Scientist: The target is a toxin from Candidatus Kaiserbacteria: MRWPFTGLRIEWSEEKNLKLIRARGVSFDDVVRAIEEDQFIDLIPHWDERKYSHQKAIVVLLNGYIHVVPCVVDKEKVFFKTIFPSRKIAQKYLSNS
The starting antibody Fv is: VH: QVQLQQSGPEVVKPGASVKMSCKASGYTFTDYYLHWVRQKPGQGLDWIGYINPADGMTDYDEKFKGKATLTSDTSTSTAYMELSSLRSEDTAVYYCARNLVPRQPFTAFEYWGQGTLVTVSS VL: DIVMTQSPDSLAVSLGERVTMNCKSSQSLKLNKKSKDYLAWYQQKPGQSPKLLIYWASTRASGVPDRFSGSGSGTDFTLTISSVQAEDVAVYYCQQYLYSFTFGGGTKLEIK
How does it sit?

Colleague: The structures are computed, so every binding effect is a prediction rather than a measurement. Numbering is sequential along each chain; HC and LC mark the antibody's heavy and light chains, and unmarked residues are the target's. HC Asp55 and HC Asp59 form salt bridges with target Arg24 and Arg87, respectively, and HC Asn52 hydrogen-bonds to the Ala23 backbone. HC Phe106 rests against Tyr65, Pro85 and Arg87, while LC Tyr99 lies along the helix bearing Arg87, Gln91 and Leu94.

Scientist: Can I order HC Arg103Lys with LC Leu31Ile without worrying about losing binding?

Colleague: Yes, predicted binding improves, making this the working design. HC Lys103 keeps the contacts with Ala23 and Arg24, reaches Gly25 and hydrogen-bonds to the Arg22 backbone. LC Ile31 stays against Tyr65 and Ile66 but leaves Leu94, while LC Tyr99 gains Ala90. Either substitution could be responsible.

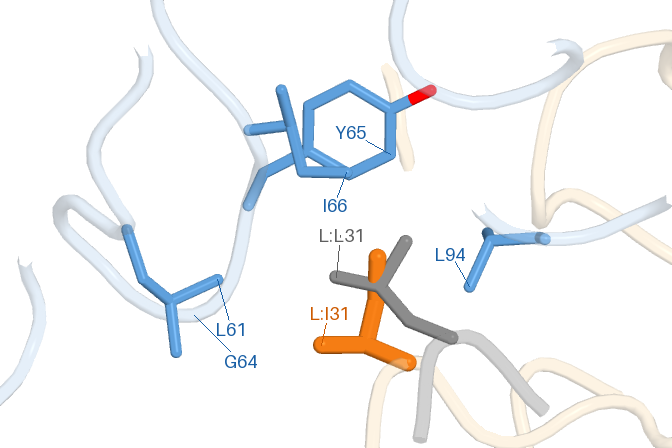
LC Leu31Ile near target Tyr65, Ile66 and Leu94, with the old side chain gray, the new one orange and target residues blue. Dashes in these pictures mark polar contacts in a single prediction; a bond that most other predictions lack is treated as absent in the text.

Scientist: Could HC Asp59Tyr with HC Lys103Met cost the binder some grip?

Colleague: Yes, the predicted grip loosens sharply, and no reliable pose emerges. Tyrosine cannot replace the salt bridge to Arg87, nor can methionine donate lysine's hydrogen bond to Arg22, so lost polar pairing is a plausible cause.

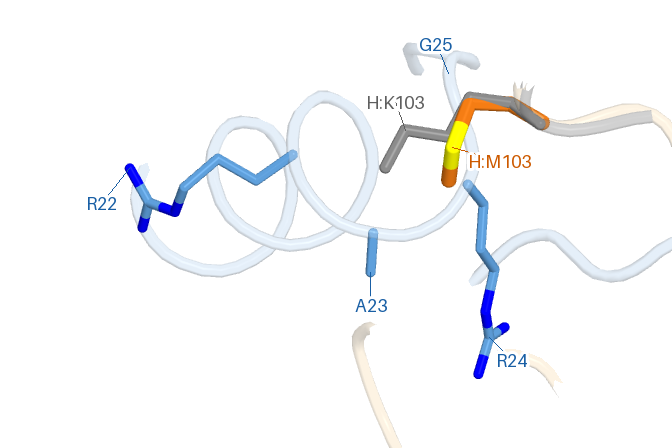
HC Lys103Met overlaid on the earlier pose, beside target Arg22 through Gly25.

Scientist: After HC Tyr33Ser and HC Asp59Gly, does it bind more or less avidly?

Colleague: Less avidly, the prediction suggests. HC Tyr33 only grazes Pro85, whereas HC Asp59 pairs with Arg87, and neither replacement holds a contact. Several LC contacts with Tyr65 also disappear. The missing salt bridge is a likely contributor, though not isolated.

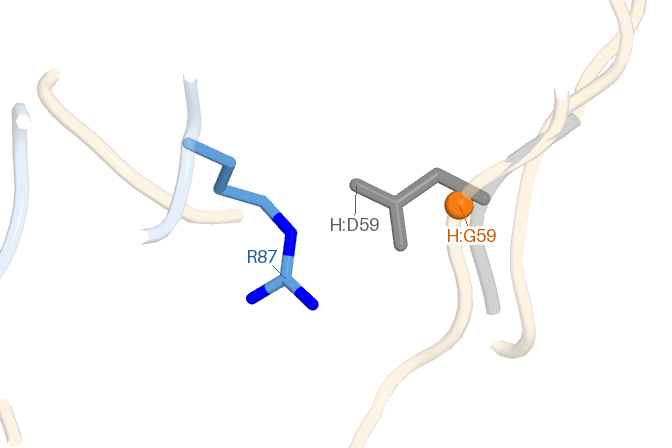
HC Asp59Gly beside target Arg87.

Scientist: Can I order HC Phe106Leu with LC Tyr99Arg without risking binding?

Colleague: No, predicted binding drops steeply, leaving the pose uncertain. Two aromatic rings that lie against Arg87 are removed. Leucine offers less surface to Tyr65 and Pro85, and the new arginine may repel Arg87.

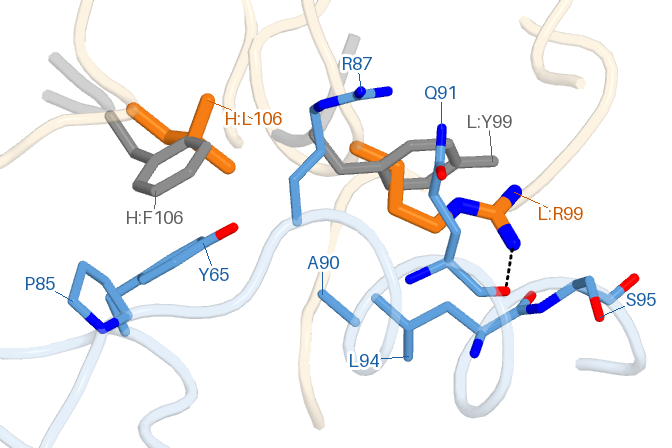
LC Tyr99Arg and HC Phe106Leu among target Tyr65, Pro85, Arg87 and Leu94.

Scientist: Could HC Tyr33His, HC Asn52Ser, HC Asp59Glu and LC Tyr99Trp cost some grip?

Colleague: Yes, the modeled grip loosens. HC Glu59 preserves the Arg87 salt bridge, and LC Trp99 covers the same helix residues. However, packing from HC position 59 is lost, HC Ser52 misses the Ala23 hydrogen bond, HC His33 makes no lasting contact, and HC Lys65 approaches the likewise positive Arg87. These costs may add up.

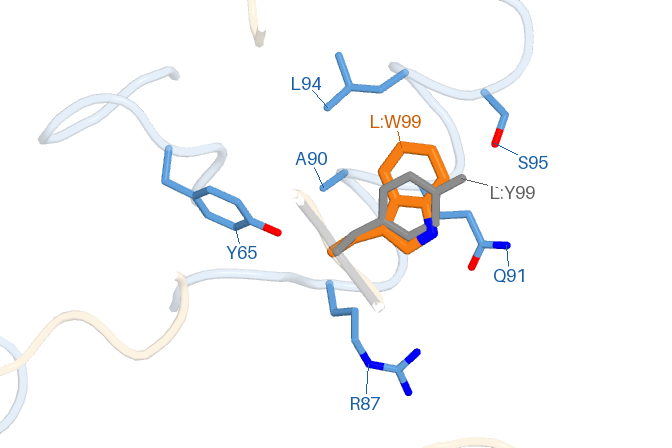
LC Tyr99Trp beside target Arg87, Ala90, Gln91 and Leu94.

Scientist: After HC Asp55Met, HC Gln104Val, LC Ile31Gln and LC Tyr99Trp, is binding more or less avid?

Colleague: Far less avid by prediction, with no dependable placement. Methionine removes the charge facing Arg24, and glutamine puts a polar group where LC Ile31 meets Tyr65 and Ile66. Both seem costlier than altering HC Gln104, which only brushes Asn63, though the bulkier tryptophan may also contribute.

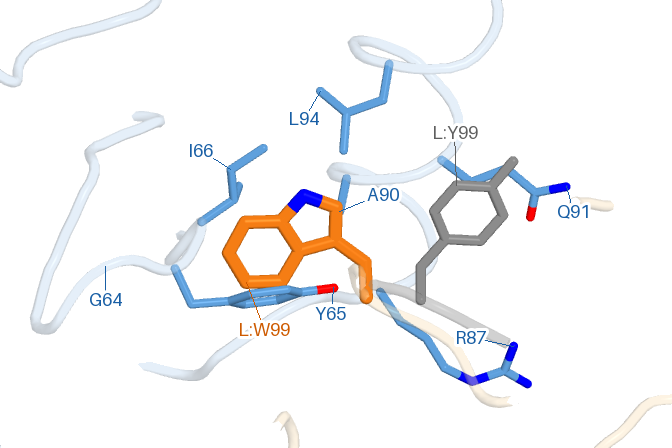
LC Tyr99Trp overlaid on the earlier pose, near target Tyr65, Arg87 and Leu94.

Scientist: Can I order HC Asn52Glu with LC Gln27Trp and keep binding?

Colleague: No, binding is expected to fall greatly, and the pose is unresolved. Glutamate cannot donate asparagine's hydrogen bond to the Ala23 backbone. Tryptophan might also crowd Leu94 and Ser95, which LC Gln27 only skims.

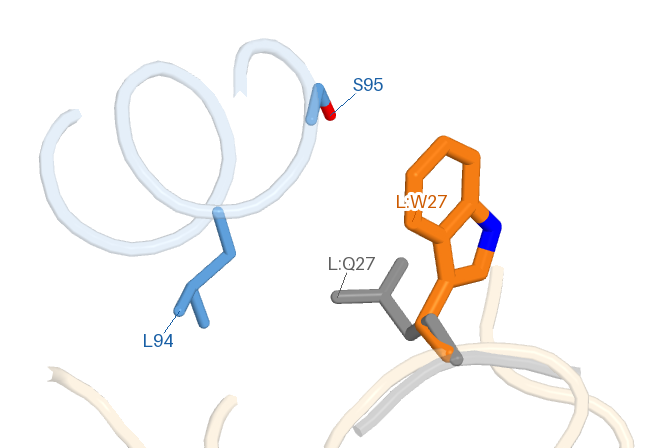
LC Gln27Trp beside target Leu94 and Ser95.

Scientist: Could HC Asn52Trp, HC Ala54Ser, HC Phe106His and LC Tyr38Arg weaken the grip?

Colleague: Yes, the computed grip loosens greatly. HC Trp52 and HC Ser54 hydrogen-bond to Ala23, HC His106 to Tyr65, and LC Arg38 to Gly64. Yet HC position 106 loses Pro85, LC position 38 loses Tyr65, and HC Lys103 lets go of Arg22 through Arg24. The hydrogen bonds apparently cannot compensate, even with new packing from HC Pro105.

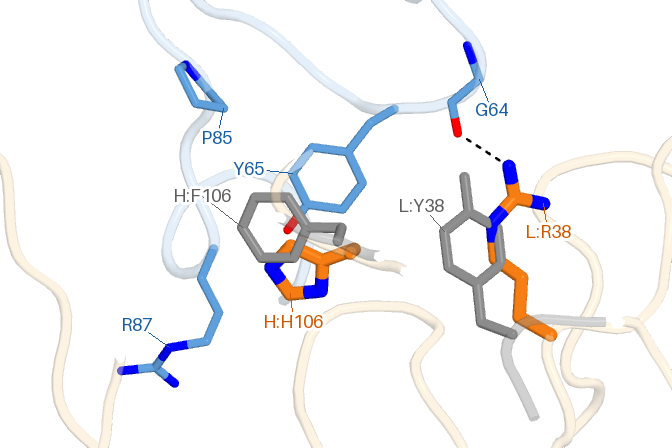
HC Phe106His and LC Tyr38Arg near target Gly64, Tyr65, Pro85 and Arg87.

Scientist: After HC Val101Gly, HC Lys103Arg, LC Ile31Leu and LC Tyr38Arg, does it bind more or less avidly?

Colleague: Apparently neither; predicted binding is about the same, so the working design stays. HC Arg103 lacks the Arg22 hydrogen bond, LC Leu31 trades Ile66 for Leu94, and HC position 101 still has no stable contact. Here LC Arg38 keeps both the Gly64 bond and the Tyr65 packing, suggesting that this position needs no ring.

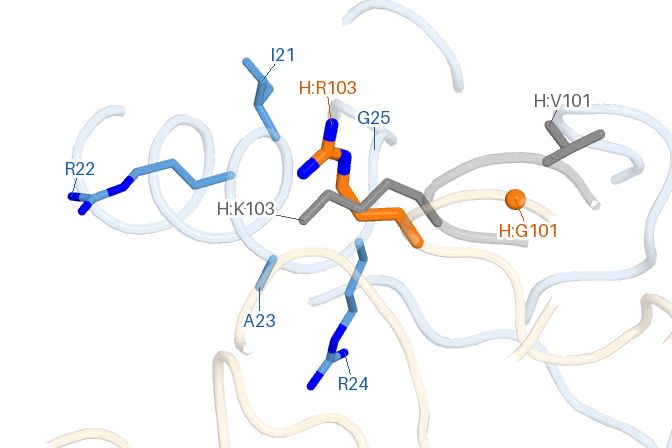
HC Lys103Arg and HC Val101Gly with target Ile21 through Gly25.

Scientist: Can I order HC Asp55Glu with HC Met57Thr without losing binding?

Colleague: Yes, predicted binding holds roughly steady, though neither is carried forward. The longer acid retains the Arg24 salt bridge and also lies against that residue. HC Thr57 gives up methionine's Pro85 contact, which seems either minor or offset.

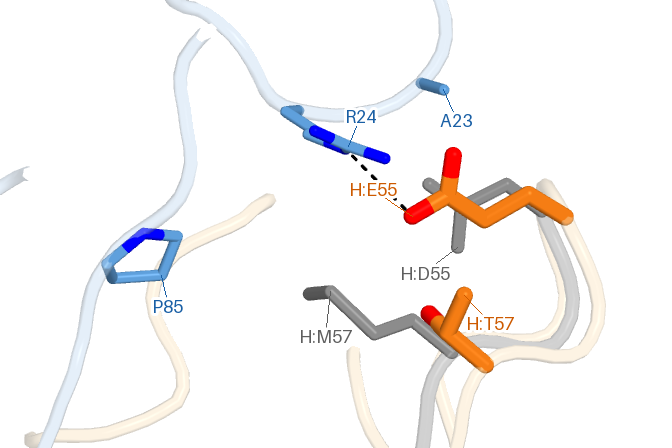
HC Asp55Glu and HC Met57Thr near target Ala23, Arg24 and Pro85.

Scientist: Could HC Thr58Ile with HC Ala108Gly cost some grip?

Colleague: No, the predicted grip tightens, and this candidate becomes the working design. Neither position touches the target consistently before or after, so contacts do not explain the gain. An effect on loop shape is possible.

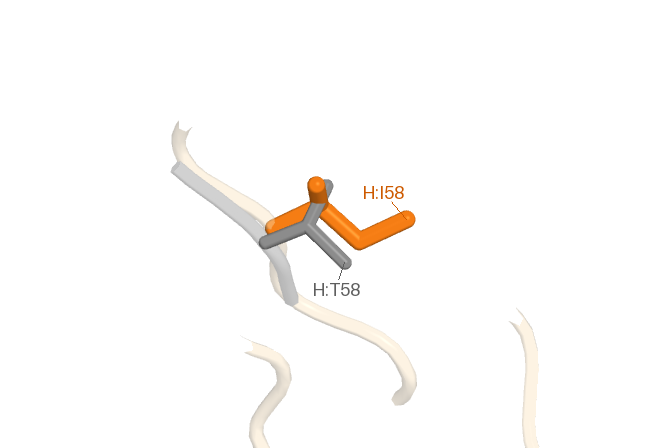
HC Thr58Ile, with no target residue close enough to draw.

Scientist: After HC Asp59Asn and LC Tyr38Ser, is binding more or less avid?

Colleague: Much less avid in the prediction, with no trustworthy pose. Asparagine has aspartate's size but lacks its charge for Arg87. Serine is probably too short to replace tyrosine against Gly64 and Tyr65, so both sites may suffer.

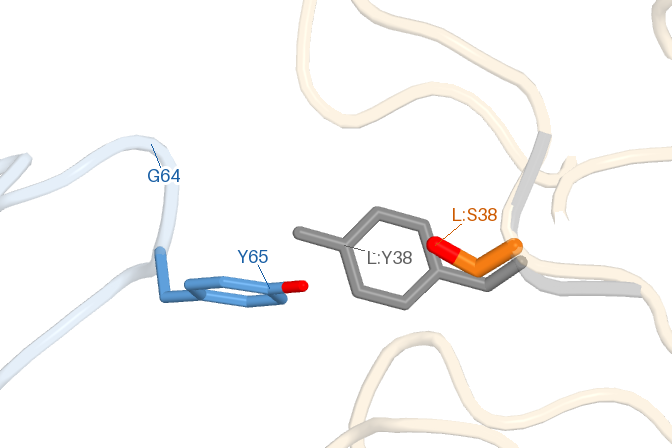
LC Tyr38Ser beside target Gly64 and Tyr65.

Scientist: Can I order HC Lys103Tyr, HC Gln104Arg, LC Lys30Arg and LC Lys34Asn without sacrificing binding?

Colleague: No, binding is predicted to drop. HC Tyr103 still covers Ala23 through Gly25 but loses the Arg22 bond, while HC Arg104 settles against Asn63. LC Arg30 loses a faint Leu94 contact, and LC Asn34 just grazes Gly64. A rigid ring may suit HC position 103 less than a flexible, positive side chain does.

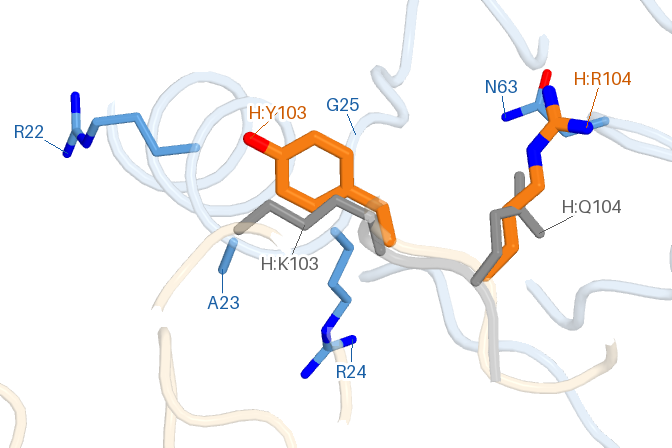
HC Lys103Tyr and HC Gln104Arg near target Arg22 through Gly25 and Asn63.

Scientist: Could HC Asp55Trp with LC Gln27Arg loosen the grip?

Colleague: Yes, the modeled grip weakens severely, and the placement becomes unclear. Tryptophan puts uncharged bulk where an acid pairs with Arg24, a likely cost. Arginine may also disturb the hydrogen bond that LC Gln27 now makes to the Leu94 backbone.

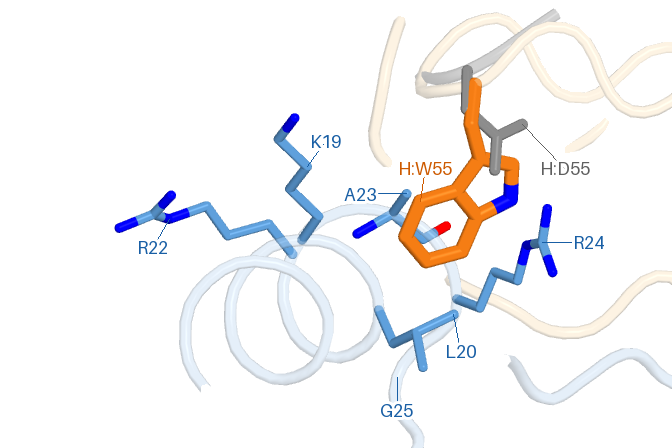
HC Asp55Trp overlaid on the earlier pose, near target Arg22, Ala23 and Arg24.

Scientist: After HC Val101Pro and HC Phe106Arg, does it bind more or less avidly?

Colleague: Far less avidly, according to the prediction, and without a settled pose. Arginine replaces the ring against Tyr65 and Pro85 with a positive charge that could repel Arg87. HC Val101 has no regular contact to lose, but proline could distort its loop.

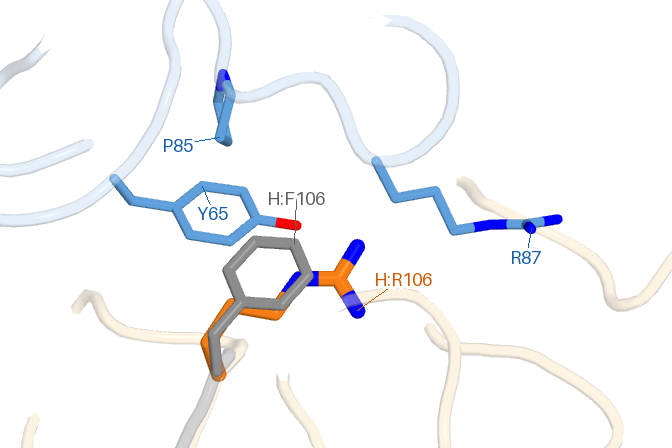
HC Phe106Arg among target Tyr65, Pro85 and Arg87.

Scientist: Can I order HC Tyr33Phe, HC Lys103Arg, LC Tyr38Leu and LC Tyr97Phe without worrying about binding?

Colleague: Yes, binding is expected to improve, and all four enter the working design. LC Leu38 keeps Tyr65 but loses the Gly64 hydrogen bond, and HC Arg103 keeps its packing but loses the Arg22 bond. HC Phe33 and LC Phe97 merely brush Ala23 and Tyr65, respectively. HC Gln104 gains Asn63, HC Phe106 gains His67, and LC Phe101 takes up Arg87 packing that HC Asp59 and HC Phe106 relinquish. This rearranged fit may outweigh the lost bonds.

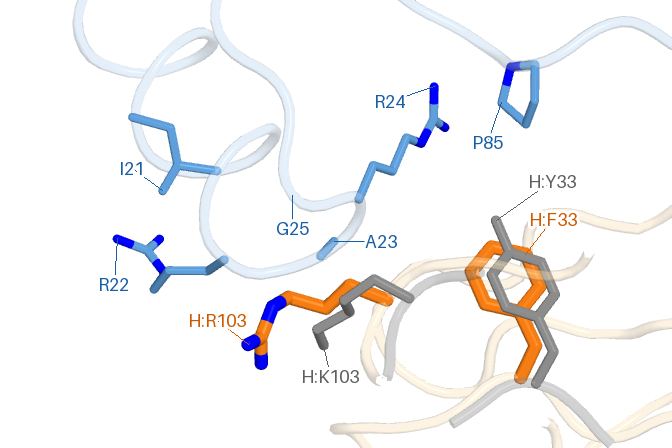
HC Lys103Arg and HC Tyr33Phe with target Ile21 through Gly25 and Pro85.

Scientist: Could HC Phe33Tyr, HC Arg103Lys, HC Gln104Arg and HC Thr107Asp cost some grip?

Colleague: No, the predicted grip stays much as before, and the working design stands. HC Lys103 and HC Arg104 hydrogen-bond to the Arg22 and Asn63 backbones, while HC Tyr33 and HC Asp107 make little or no contact. Packing losses, including HC Phe106 on His67 and LC Ile31 on Ile66, may cancel those gains.

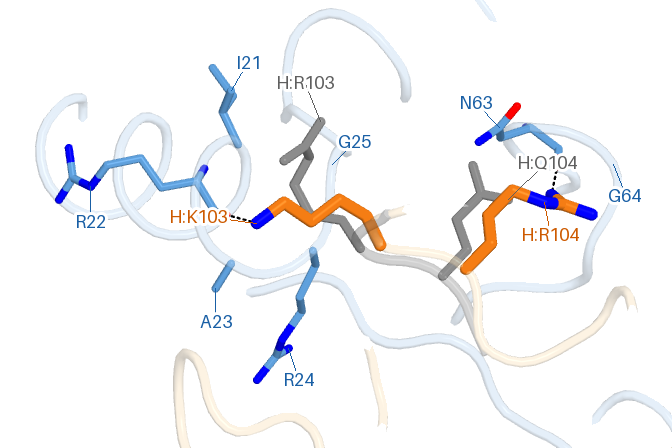
HC Arg103Lys and HC Gln104Arg near target Arg22, Arg24, Gly25 and Asn63.

Scientist: After LC Ile31Met and LC Phe101Gly, is binding more or less avid?

Colleague: Much less avid, as modeled. LC Met31 keeps isoleucine's contacts with Leu61, Tyr65, Ile66 and Leu94, but LC Gly101 loses Arg87, and HC Phe106 trades His67 for Arg87. Removing the ring seems the likelier cause, perhaps because it also supports neighboring loops.

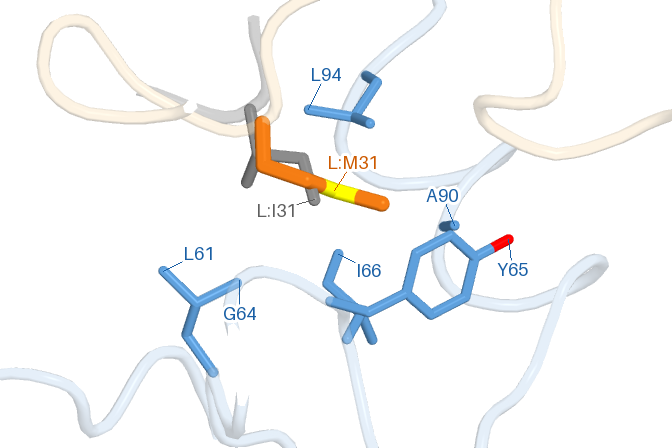
LC Ile31Met among target Leu61, Tyr65, Ile66 and Leu94.

Scientist: Which design comes out best overall?

Colleague: The one carrying HC Tyr33Phe, HC Thr58Ile, HC Ala108Gly, LC Leu31Ile, LC Tyr38Leu and LC Tyr97Phe, with HC Arg103 restored. Its interface is modeled with confidence, and its predicted binding is far better than the starting design's.
Its sequence is: VH: QVQLQQSGPEVVKPGASVKMSCKASGYTFTDYFLHWVRQKPGQGLDWIGYINPADGMIDYDEKFKGKATLTSDTSTSTAYMELSSLRSEDTAVYYCARNLVPRQPFTGFEYWGQGTLVTVSS VL: DIVMTQSPDSLAVSLGERVTMNCKSSQSLKINKKSKDLLAWYQQKPGQSPKLLIYWASTRASGVPDRFSGSGSGTDFTLTISSVQAEDVAVYYCQQFLYSFTFGGGTKLEIK

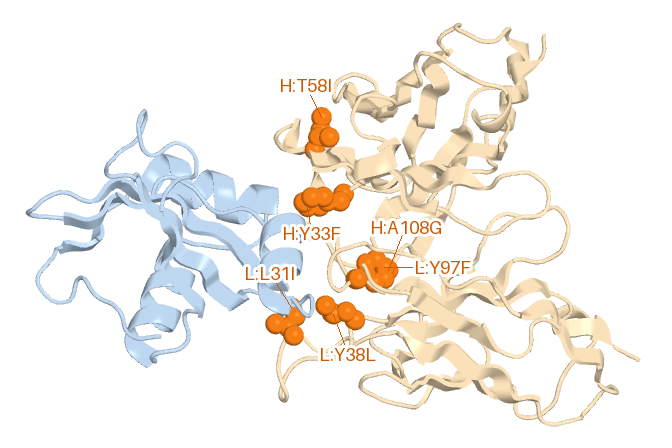
The final complex, with the target pale blue, the binder pale orange and side chains that differ from the start as orange spheres.

Scientist: What does this target want from a binder?

Colleague: The predictions favor acids at HC positions 55 and 59, facing target Arg24 and Arg87. Around Ala23 they favor a compact hydrogen-bond donor, HC Asn52, and arginine or lysine at HC position 103. They also favor hydrophobic cover: HC Phe106, LC Ile31 and LC Leu38 around Tyr65, with LC Tyr99 and LC Phe101 against the Arg87 helix.

They argue against neutralizing either acid, removing those rings, adding positive charge near Arg87, or giving up packing just to gain hydrogen bonds. Because every candidate combines substitutions, each single-position preference remains an inference.